A protein surface that mixes greasy and acidic patches sets a binder two tasks at once. The greasy side chains call for nonpolar partners that shield them from water, while the acids and any exposed backbone groups call for partners that can offer charge or hydrogen bonds. A residue that suits one patch may be useless a few ångströms away, so each position has to be judged by its own neighbours.

The target here is ketohydroxyglutarate aldolase from Candidatus Accumulibacter vicinus, or possibly one domain of it. The binder is a 66-residue minibinder.

Target sequence: MNEDLLDAVIVTIDDQHLESIQTVADALTLAGMKVSGVLPTVGIISGSVARAAISTLKTVRGVAAVELDQEMRAIGSPRQQ

Starting binder sequence: MSEEELKKEMKKLAKKFYKLVEEKKPNLPEEEVEALIKLMERYLEGKPSESMIIAVERAIKAIEKQ

In silico complex, binder last:
Amino acid sequence: MNEDLLDAVIVTIDDQHLESIQTVADALTLAGMKVSGVLPTVGIISGSVARAAISTLKTVRGVAAVELDQEMRAIGSPRQQ
Amino acid sequence: MSEEELKKEMKKLAKKFYKLVEEKKPNLPEEEVEALIKLMERYLEGKPSESMIIAVERAIKAIEKQ
Repeated sequence: MNEDLLDAVIVTIDDQHLESIQTVADALTLAGMKVSGVLPTVGIISGSVARAAISTLKTVRGVAAVELDQEMRAIGSPRQQ
Repeated sequence: MSEEELKKEMKKLAKKFYKLVEEKKPNLPEEEVEALIKLMERYLEGKPSESMIIAVERAIKAIEKQ
């Protein structure tokens, strides 16, 4: 996968999968996401993915939402303010 | 809900979250708390998100439950 074409995304997990969030993270990885962080209590999985694959991430079981990370300019970089 | 209303809600929840973190020493990994704070601040500076509101509400509930 070409990292120059990846967008940073934030994935929010539904209530039913909070305790099995790693299962959802594994499925997101199989769907093409490079997972960089998992916040199990709040139900967020962060990482990067090709823009065209974002709609696929939304179909993964346990995913409630997928949003573009608003600070993302360096794909795959853990840049935070 | 409008963007301004979402920002107001996020700001209100962020203040409550910060206060709880100071008062109750959350039984959550510090890395998760720090990551959530950074995410909330990014969304407050940029485009707000209903998903981020849900995430912060989950953190508040977890702290209040401990």

The target's site combines strand residues such as I10, T12, L39 and I44 with loops that carry T41, V42 and the acids D15, D69 and E71. E67, another acid, sits on a strand. The binder meets this surface with its second and third helices and the loops beside them.

All structures and outcomes here are computed, not measured: each effect on binding is judged from a modelled complex and the quality of its interface. Each mutant is built on the best design so far, which at first is the starting binder, and its substitutions are kept only if predicted binding improves.

## E32V

The substitution E32V, in the binder's helix 2, is predicted to weaken binding, so E32 stays. In the best design so far, E32 lies against the target's L39 and T41. Its side chain hydrogen-bonds to the backbone of T41 and V42, and it also forms a hydrogen bond with T41 itself. V32 keeps only a marginal contact with L39. Elsewhere, the binder's L36 gains a contact with V42, while R42 loses its salt bridge with E71. The likely reason for the drop is that valine's nonpolar side chain cannot replace glutamate's hydrogen bonds.

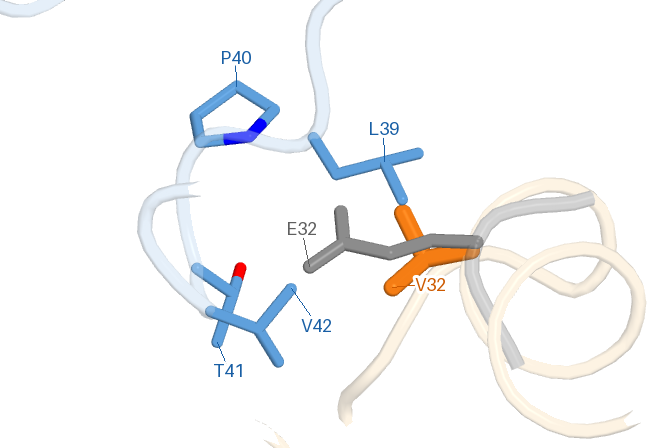
Close-up of E32V near the target's L39, P40, T41 and V42, with the old side chain in gray, the new one in orange and the target's residues in blue. Throughout, dashed lines are the polar contacts of just the one model drawn; the text follows the consensus of the predictions, so the two can differ.

## S49N/R58N

This mutant joins S49N, in the loop before helix 3, to R58N, within helix 3. Predicted binding is weaker, and neither substitution is carried forward. S49 forms a hydrogen bond with the target's E67. R58 does more: its side chain hydrogen-bonds to the backbone of I13 and V42, forms a salt bridge with D15, and packs against L18 and V42. The mutant's modelled pose is too uncertain to show what the asparagines do. Asparagine is shorter than arginine and uncharged, so the loss of the D15 salt bridge may contribute, but the two changes are not separated.

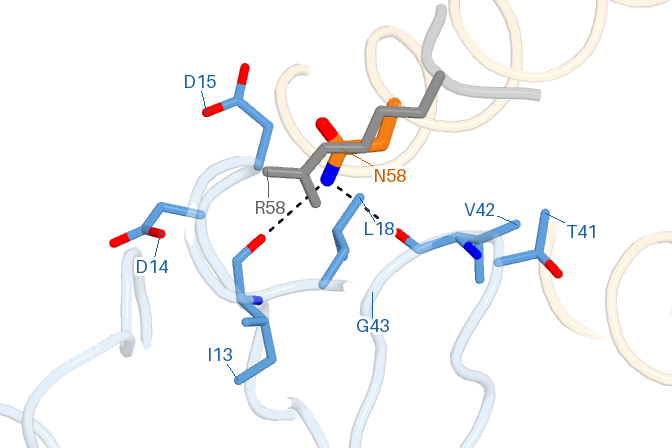
Close-up of R58N near the target's I13, D15, L18 and V42.

## L28Y/E32Y/L39R

Three substitutions come together here: L28Y in the loop before helix 2, and E32Y and L39R in the helix itself. Predicted affinity decreases, and the best design so far is unchanged. Before the change, L28 rests on the target's T41, E32 makes its hydrogen bonds to the T41 and V42 stretch, and L39 sits against I10 and I44. No reliable placement emerges for the mutant, so its new contacts cannot be read. One plausible problem is the positive charge that L39R brings to a spot lined by two isoleucines, though the blame cannot be divided among the three.

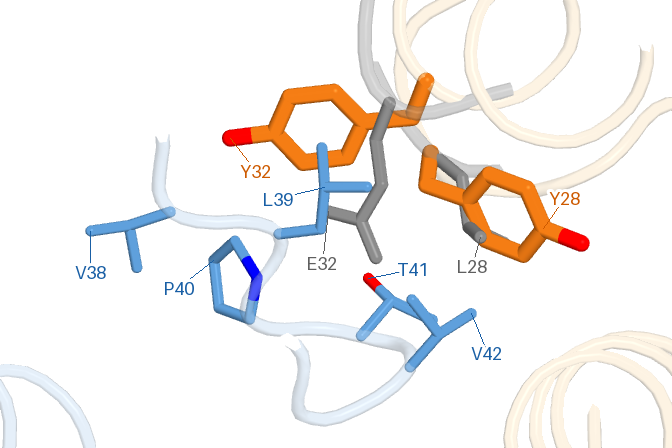
Close-up of E32Y and L28Y near the target's L39, P40, T41 and V42.

## E32L/K38N/R42T

The substitutions E32L, K38N and R42T all fall in helix 2. Together they are predicted to weaken binding, and none is kept. E32 supplies hydrogen bonds to T41 and V42, as before. R42 forms salt bridges with the target's D69 and E71 and also packs on E71, whereas K38 has no lasting contact with the target. The model again gives no dependable pose for the mutant. Since threonine carries no charge, it cannot form R42's salt bridges, which may be part of the cost.

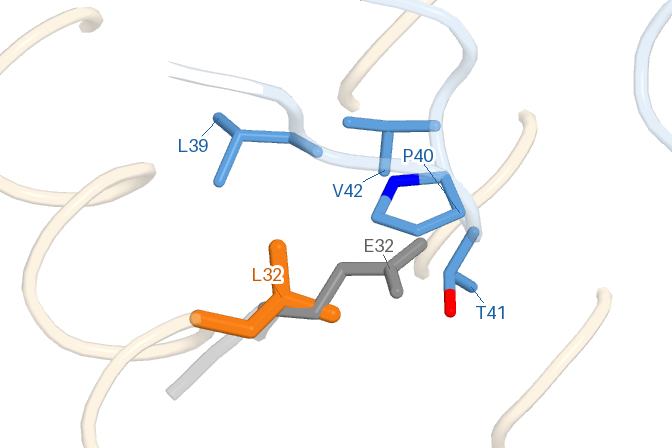
Close-up of E32L near the target's L39, P40, T41 and V42.

## K38R

With K38R alone, predicted binding is essentially unchanged, and K38 is retained. This helix 2 residue has no lasting contact with the target as lysine, and it has none as arginine. The swap also preserves the positive charge. A neutral result is what one would expect from a like-for-like change at a position that takes little part in the interface.

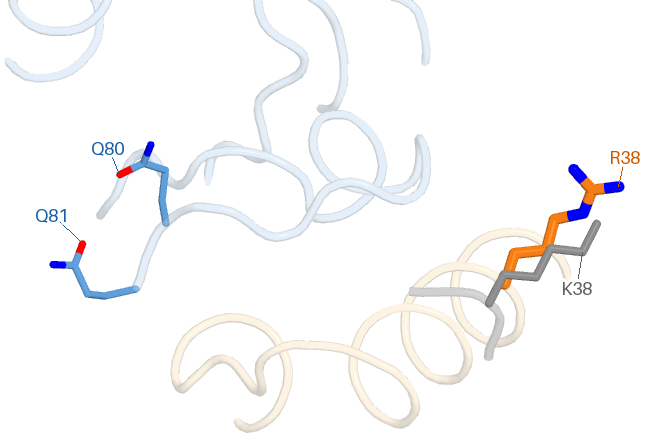
Close-up of K38R, with the target's Q80 and Q81 drawn.

## Y43N/A59I

This mutant pairs Y43N in helix 2 with A59I in helix 3. Its predicted binding is weaker than that of the best design so far, which stands. Y43 packs on the target's Q70, and N43 has no lasting contact. A59 only grazes V42, whereas I59 packs on both T41 and V42. L36 also gains V42, but L28 loses T41. Extra greasy contact at position 59 therefore does not rescue the mutant. Losing the broad aromatic side chain at position 43 may matter, although the pair does not isolate it.

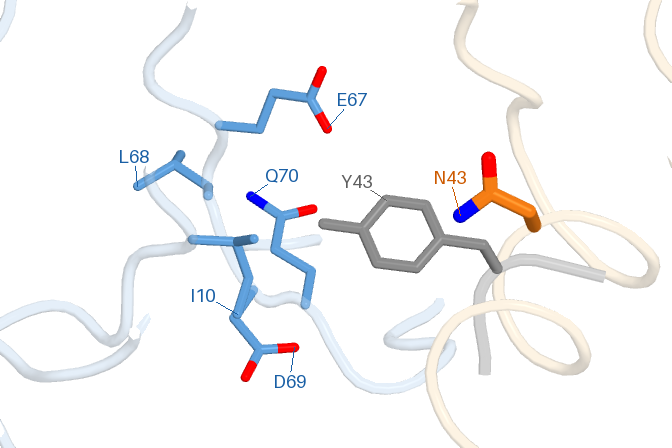
Close-up of Y43N near the target's I10, E67, D69 and Q70.

## K47Q/A62H

K47Q, in the loop after helix 2, and A62H, in helix 3, leave predicted affinity about where it was. Neither is carried forward. The K47 contact is a hydrogen bond from the binder's own backbone to the target's Q70, and Q47 keeps it. H62 packs on T41, which A62 scarcely reaches, yet this added contact brings no predicted gain. The result at position 47 makes sense if the backbone, which every residue shares, does the work there.

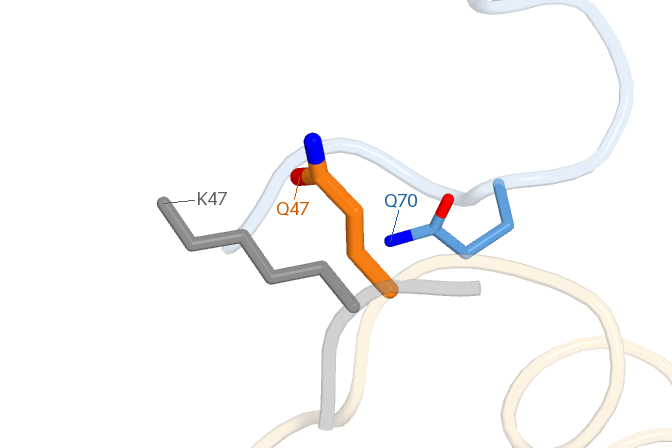
Close-up of K47Q near the target's Q70.

## R42P/G46S/A59V

Here R42P in helix 2, G46S in the following loop and A59V in helix 3 are combined. The mutant is predicted to weaken binding, so all three original residues remain. R42 loses its salt bridges with D69 and E71, and P42 makes no lasting contact. G46 has only a slight contact with Q70, and S46 has none that lasts. V59 does pack on V42, and L36 gains the same target residue, but R58 gives up its own packing there. The absence of a positive charge opposite the acids is a reasonable suspect, but not a proven one.

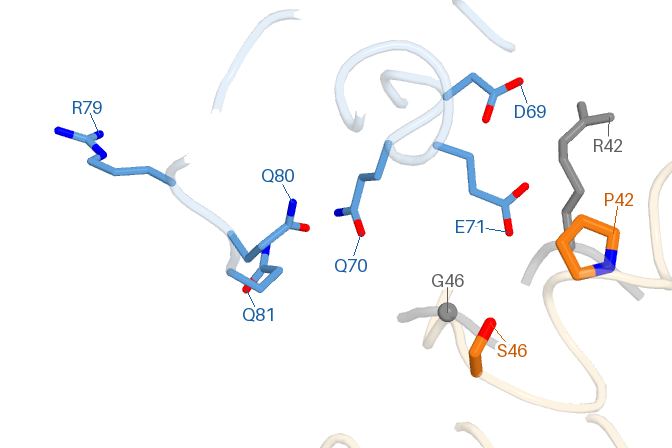
Close-up of R42P and G46S near the target's D69, Q70 and E71.

## E32F/R42E/A59L

E32F and R42E in helix 2 are joined by A59L in helix 3. Predicted binding is much weaker, and nothing is carried forward. E32 normally hydrogen-bonds around T41 and V42, R42 pairs with D69 and E71, and A59 has a slight contact with V42. The mutant's pose cannot be trusted in detail. Still, R42E places a negative charge where the target presents two acids, so repulsion is a likely contributor to the large loss.

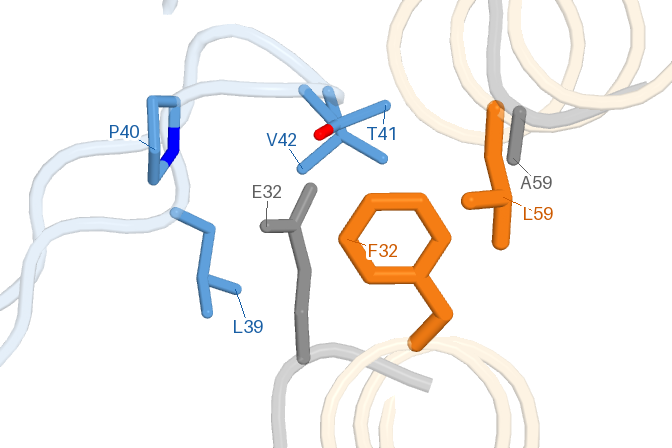
Close-up of E32F and A59L near the target's L39, P40, T41 and V42.

## Y43R/R58Q

This mutant carries Y43R in helix 2 and R58Q in helix 3. Predicted affinity decreases, and the best design so far keeps Y43 and R58. The new R43 is far from idle: it packs on the target's E67, forms a salt bridge with it, and hydrogen-bonds to the backbone of L68. Q58, however, retains only a hydrogen bond to the backbone of D15, in place of R58's links to I13, V42, D15 and L18. R42 also loses its salt bridge with D69. The new charge pair at position 43 apparently does not repay these losses.

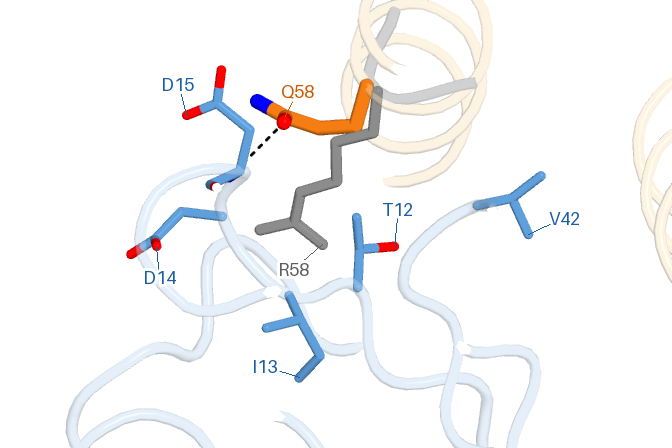
Close-up of R58Q near the target's I13, D15 and V42, with the old binder laid onto the new pose.

## K47R/A55V/Q66N

K47R lies in the loop after helix 2, A55V in helix 3 and Q66N at the binder's C-terminal end. The three together produce no clear change in predicted binding, and none is adopted. R47 preserves the backbone hydrogen bond to Q70. V55 packs on V42 and I44, just as A55 does, and position 66 has no lasting contact in either form. R42 gains a contact with Q70. With the main contacts preserved, a level result is unsurprising.

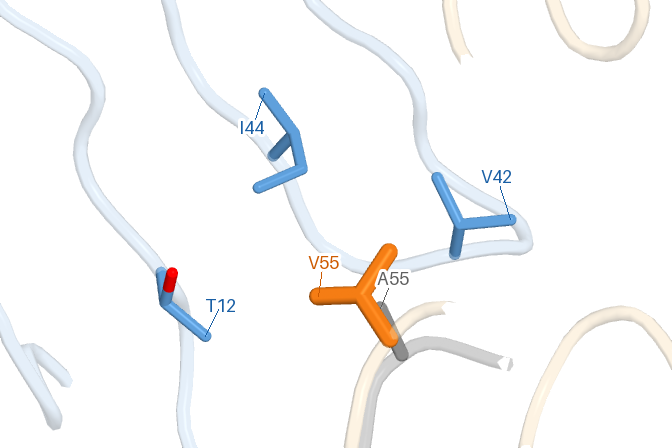
Close-up of A55V near the target's T12, V42 and I44.

## L39I

The single substitution L39I, in helix 2, is predicted to strengthen binding. I39 is carried forward. L39 packs on the target's I10 and I44, while I39 touches only I10, so the direct contacts at this position do not account for the gain. Nearby, Y43 acquires a hydrogen bond with E67, which may help. What is plain is that isoleucine keeps the position greasy, as the neighbouring isoleucines call for.

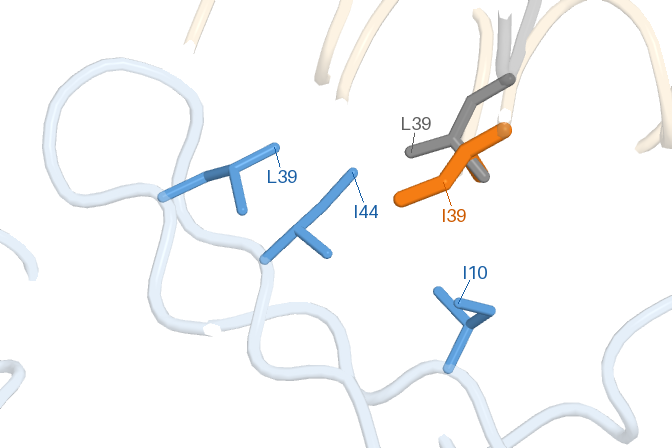
Close-up of L39I near the target's I10, L39 and I44.

## L36A

L36A, also in helix 2, is predicted to weaken binding, and L36 is restored. In the best design so far, L36 packs on the target's V42, whereas A36 has no lasting contact. The effect spreads: A35 loses L39, I39 loses I10, and Y43 loses its hydrogen bond with E67. Because this is a single substitution, the loss can be assigned to it. Alanine is probably too small to fill the space beside V42.

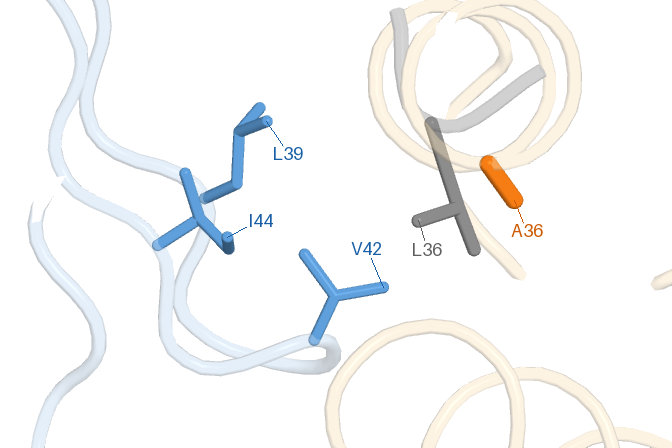
Close-up of L36A near the target's L39, V42 and I44.

## E32S/Y43H

E32S and Y43H both sit in helix 2. Predicted binding is far weaker, so E32 and Y43 remain. E32 now packs on L39, P40 and T41 and keeps its hydrogen bonds to T41 and V42; S32 has no lasting contact. Y43 packs on I10 and Q70 and hydrogen-bonds with E67, while H43 has only a slight touch on I10. I39 loses I10 as well, and the binder's E50 comes close to E67, a pairing of like charges. New contacts from S51 and I54 to T12 do not compensate. Serine is polar but short, which may be why it cannot stand in for glutamate.

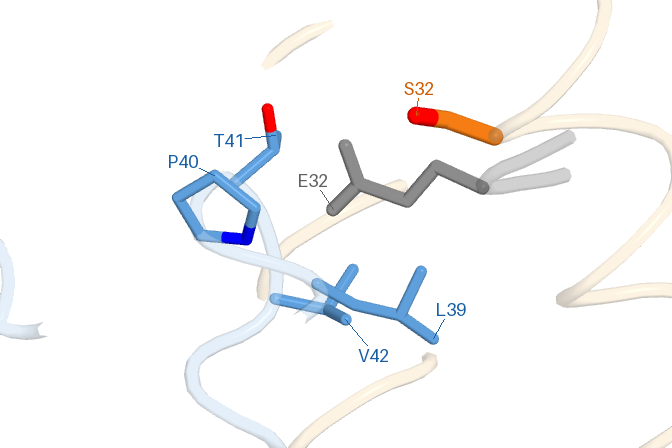
Close-up of E32S near the target's L39, P40, T41 and V42.

## L36F/Y43F

Two phenylalanines enter helix 2 through L36F and Y43F. Predicted binding is much stronger, and both are carried forward. L36 packs on V42 alone, while F36 covers V42 and I44. Y43 packs on I10 and Q70 and hydrogen-bonds with E67. F43 gives up that hydrogen bond but packs on I10, E67 and Q70. Larger nonpolar coverage is a sensible explanation for the pair, though the share owed to each phenylalanine is unknown.

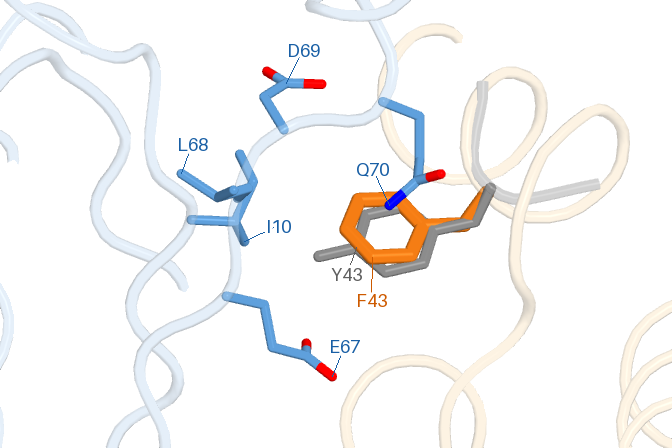
Close-up of Y43F near the target's I10, E67 and Q70.

## I39V/A55I

The next mutant combines I39V in helix 2 with A55I in helix 3. It is predicted to weaken binding severely, and I39 and A55 are kept. V39 still packs on I10. I55 reaches T12, V42 and I44, where A55 touches only I44. Yet L28 loses T41, E32 loses its hydrogen bond to the backbone of V42, and F36 loses I44. The bulkier I55 may crowd its neighbours, but the mutant does not separate this from the effect of I39V.

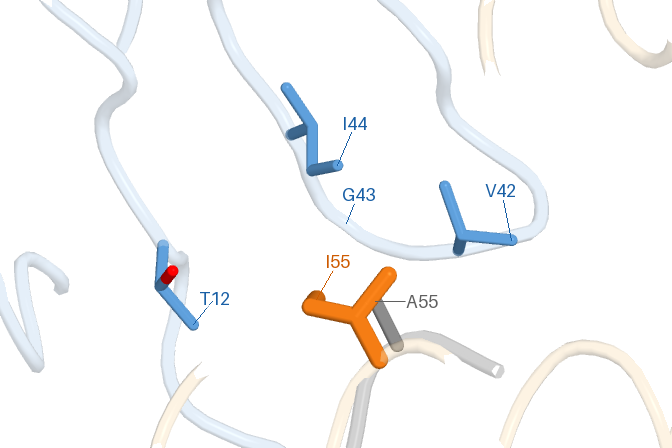
Close-up of A55I near the target's T12, V42 and I44.

## F36V/F43K/R58L

F36V and F43K alter helix 2, and R58L alters helix 3. Predicted affinity decreases greatly, and all three are set aside. V36 retains V42 but not I44. K43 gains a salt bridge with E67 while losing I10 and Q70. L58 packs on T12, having lost R58's hydrogen bonds to the backbone of I13 and V42 and its salt bridge with D15. The backbone hydrogen bond from K47 to Q70 disappears too, as does M52's packing on I44. An uncharged leucine cannot pair with D15, which probably accounts for some of the damage.

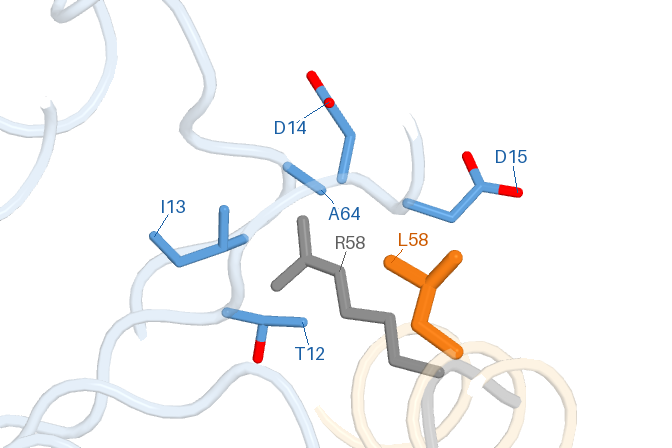
Close-up of R58L near the target's T12, I13 and D15, with the old binder laid onto the new pose.

## A35E/E45R/S51A

A35E and E45R lie in helix 2, and S51A in helix 3. The trio is predicted to strengthen binding, and all three substitutions are carried forward. E35 packs on the target's L39, as A35 does. Position 45 has no lasting contact before or after. A51 packs on T12, as S51 does in the best design so far. The listed contacts therefore do not explain the improvement, nor do they show which substitution brings it.

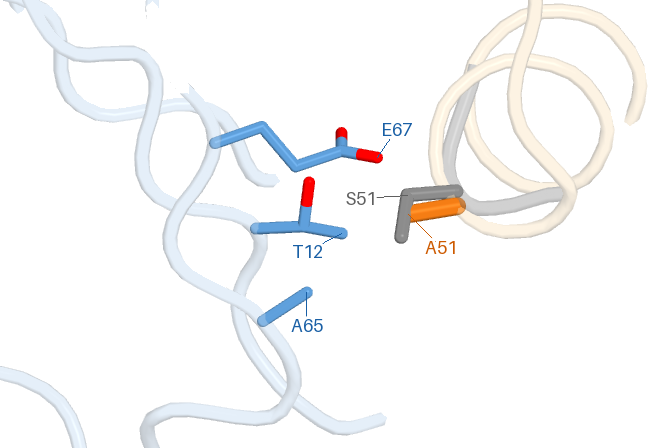
Close-up of S51A near the target's T12, A65 and E67.

## R42F

R42F, in helix 2, stands alone in this mutant. Predicted binding is much weaker, and R42 is retained. R42 forms a salt bridge with the target's D69 and packs on Q70 and E71. F42 packs on D69 and E71 but offers them no charge, and the neighbouring F43 loses Q70. I39 gains I44, without rescuing the mutant. The inference is that at this acidic edge, a positive charge is worth more than a large greasy surface.

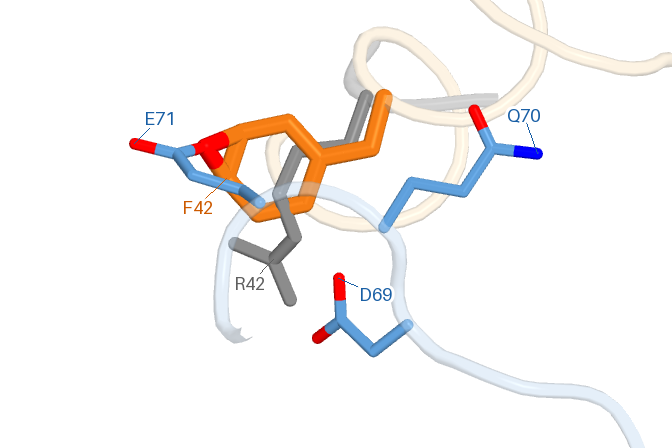
Close-up of R42F near the target's D69, Q70 and E71.

## The overall best design

The best design overall is the one carrying A35E, L36F, L39I, Y43F, E45R and S51A. Its predicted binding is far stronger than that of the starting binder, and its modelled interface is confident. Whether it binds in reality is unknown.

Final binder sequence: MSEEELKKEMKKLAKKFYKLVEEKKPNLPEEEVEEFIKIMERFLRGKPSEAMIIAVERAIKAIEKQ

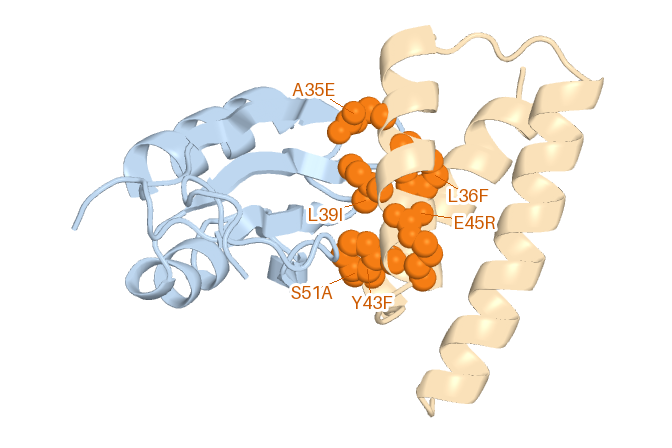
The whole final complex, with the target in pale blue, the binder in pale orange and the side chains that differ from the start shown as orange spheres.

## What this target wants from a binder

The predictions favor a greasy centre held between polar anchors. In the centre, binder positions 36, 39 and 43 face the target's I10, V42 and I44. Position 36 favors a large nonpolar side chain: alanine alone weakens predicted binding, and phenylalanine belongs to the strongly improved pair. Position 39 favors isoleucine over leucine. Position 43 appears to favor phenylalanine, though it was never tested alone. Asparagine, histidine, arginine and lysine there all occur in weaker mutants, even when the basic residues pair with E67.

The anchors need specific chemistry. At position 32, keep glutamate, whose side chain hydrogen-bonds to the backbone of T41 and V42; valine alone is worse, and every other replacement appears in a weaker combination. At position 42, keep arginine to face D69 and E71. Phenylalanine alone costs a great deal, and the mutant with glutamate there also fares far worse. At position 58, arginine is the prudent choice, since it reaches D15 and the backbone of I13 and V42. Its replacements all come in weaker mutants, but always with other changes.

Some positions are more forgiving. Position 47 contacts Q70 through its backbone, and its side chain can apparently vary. Position 38 accepts lysine or arginine. Position 55 seems to tolerate valine, while isoleucine there appears in a much weaker pair. Larger residues at position 59 add contacts in some mutants but never accompany a predicted gain. The benefit of E35, R45 and A51 is best treated as a property of the three together.

The broader lesson is to match each side chain to its neighbours instead of counting contacts. The predictions favor avoiding charge in the greasy centre, acids or uncharged residues opposite D69 and E71, and any trade of E32's hydrogen bonds for greasy surface.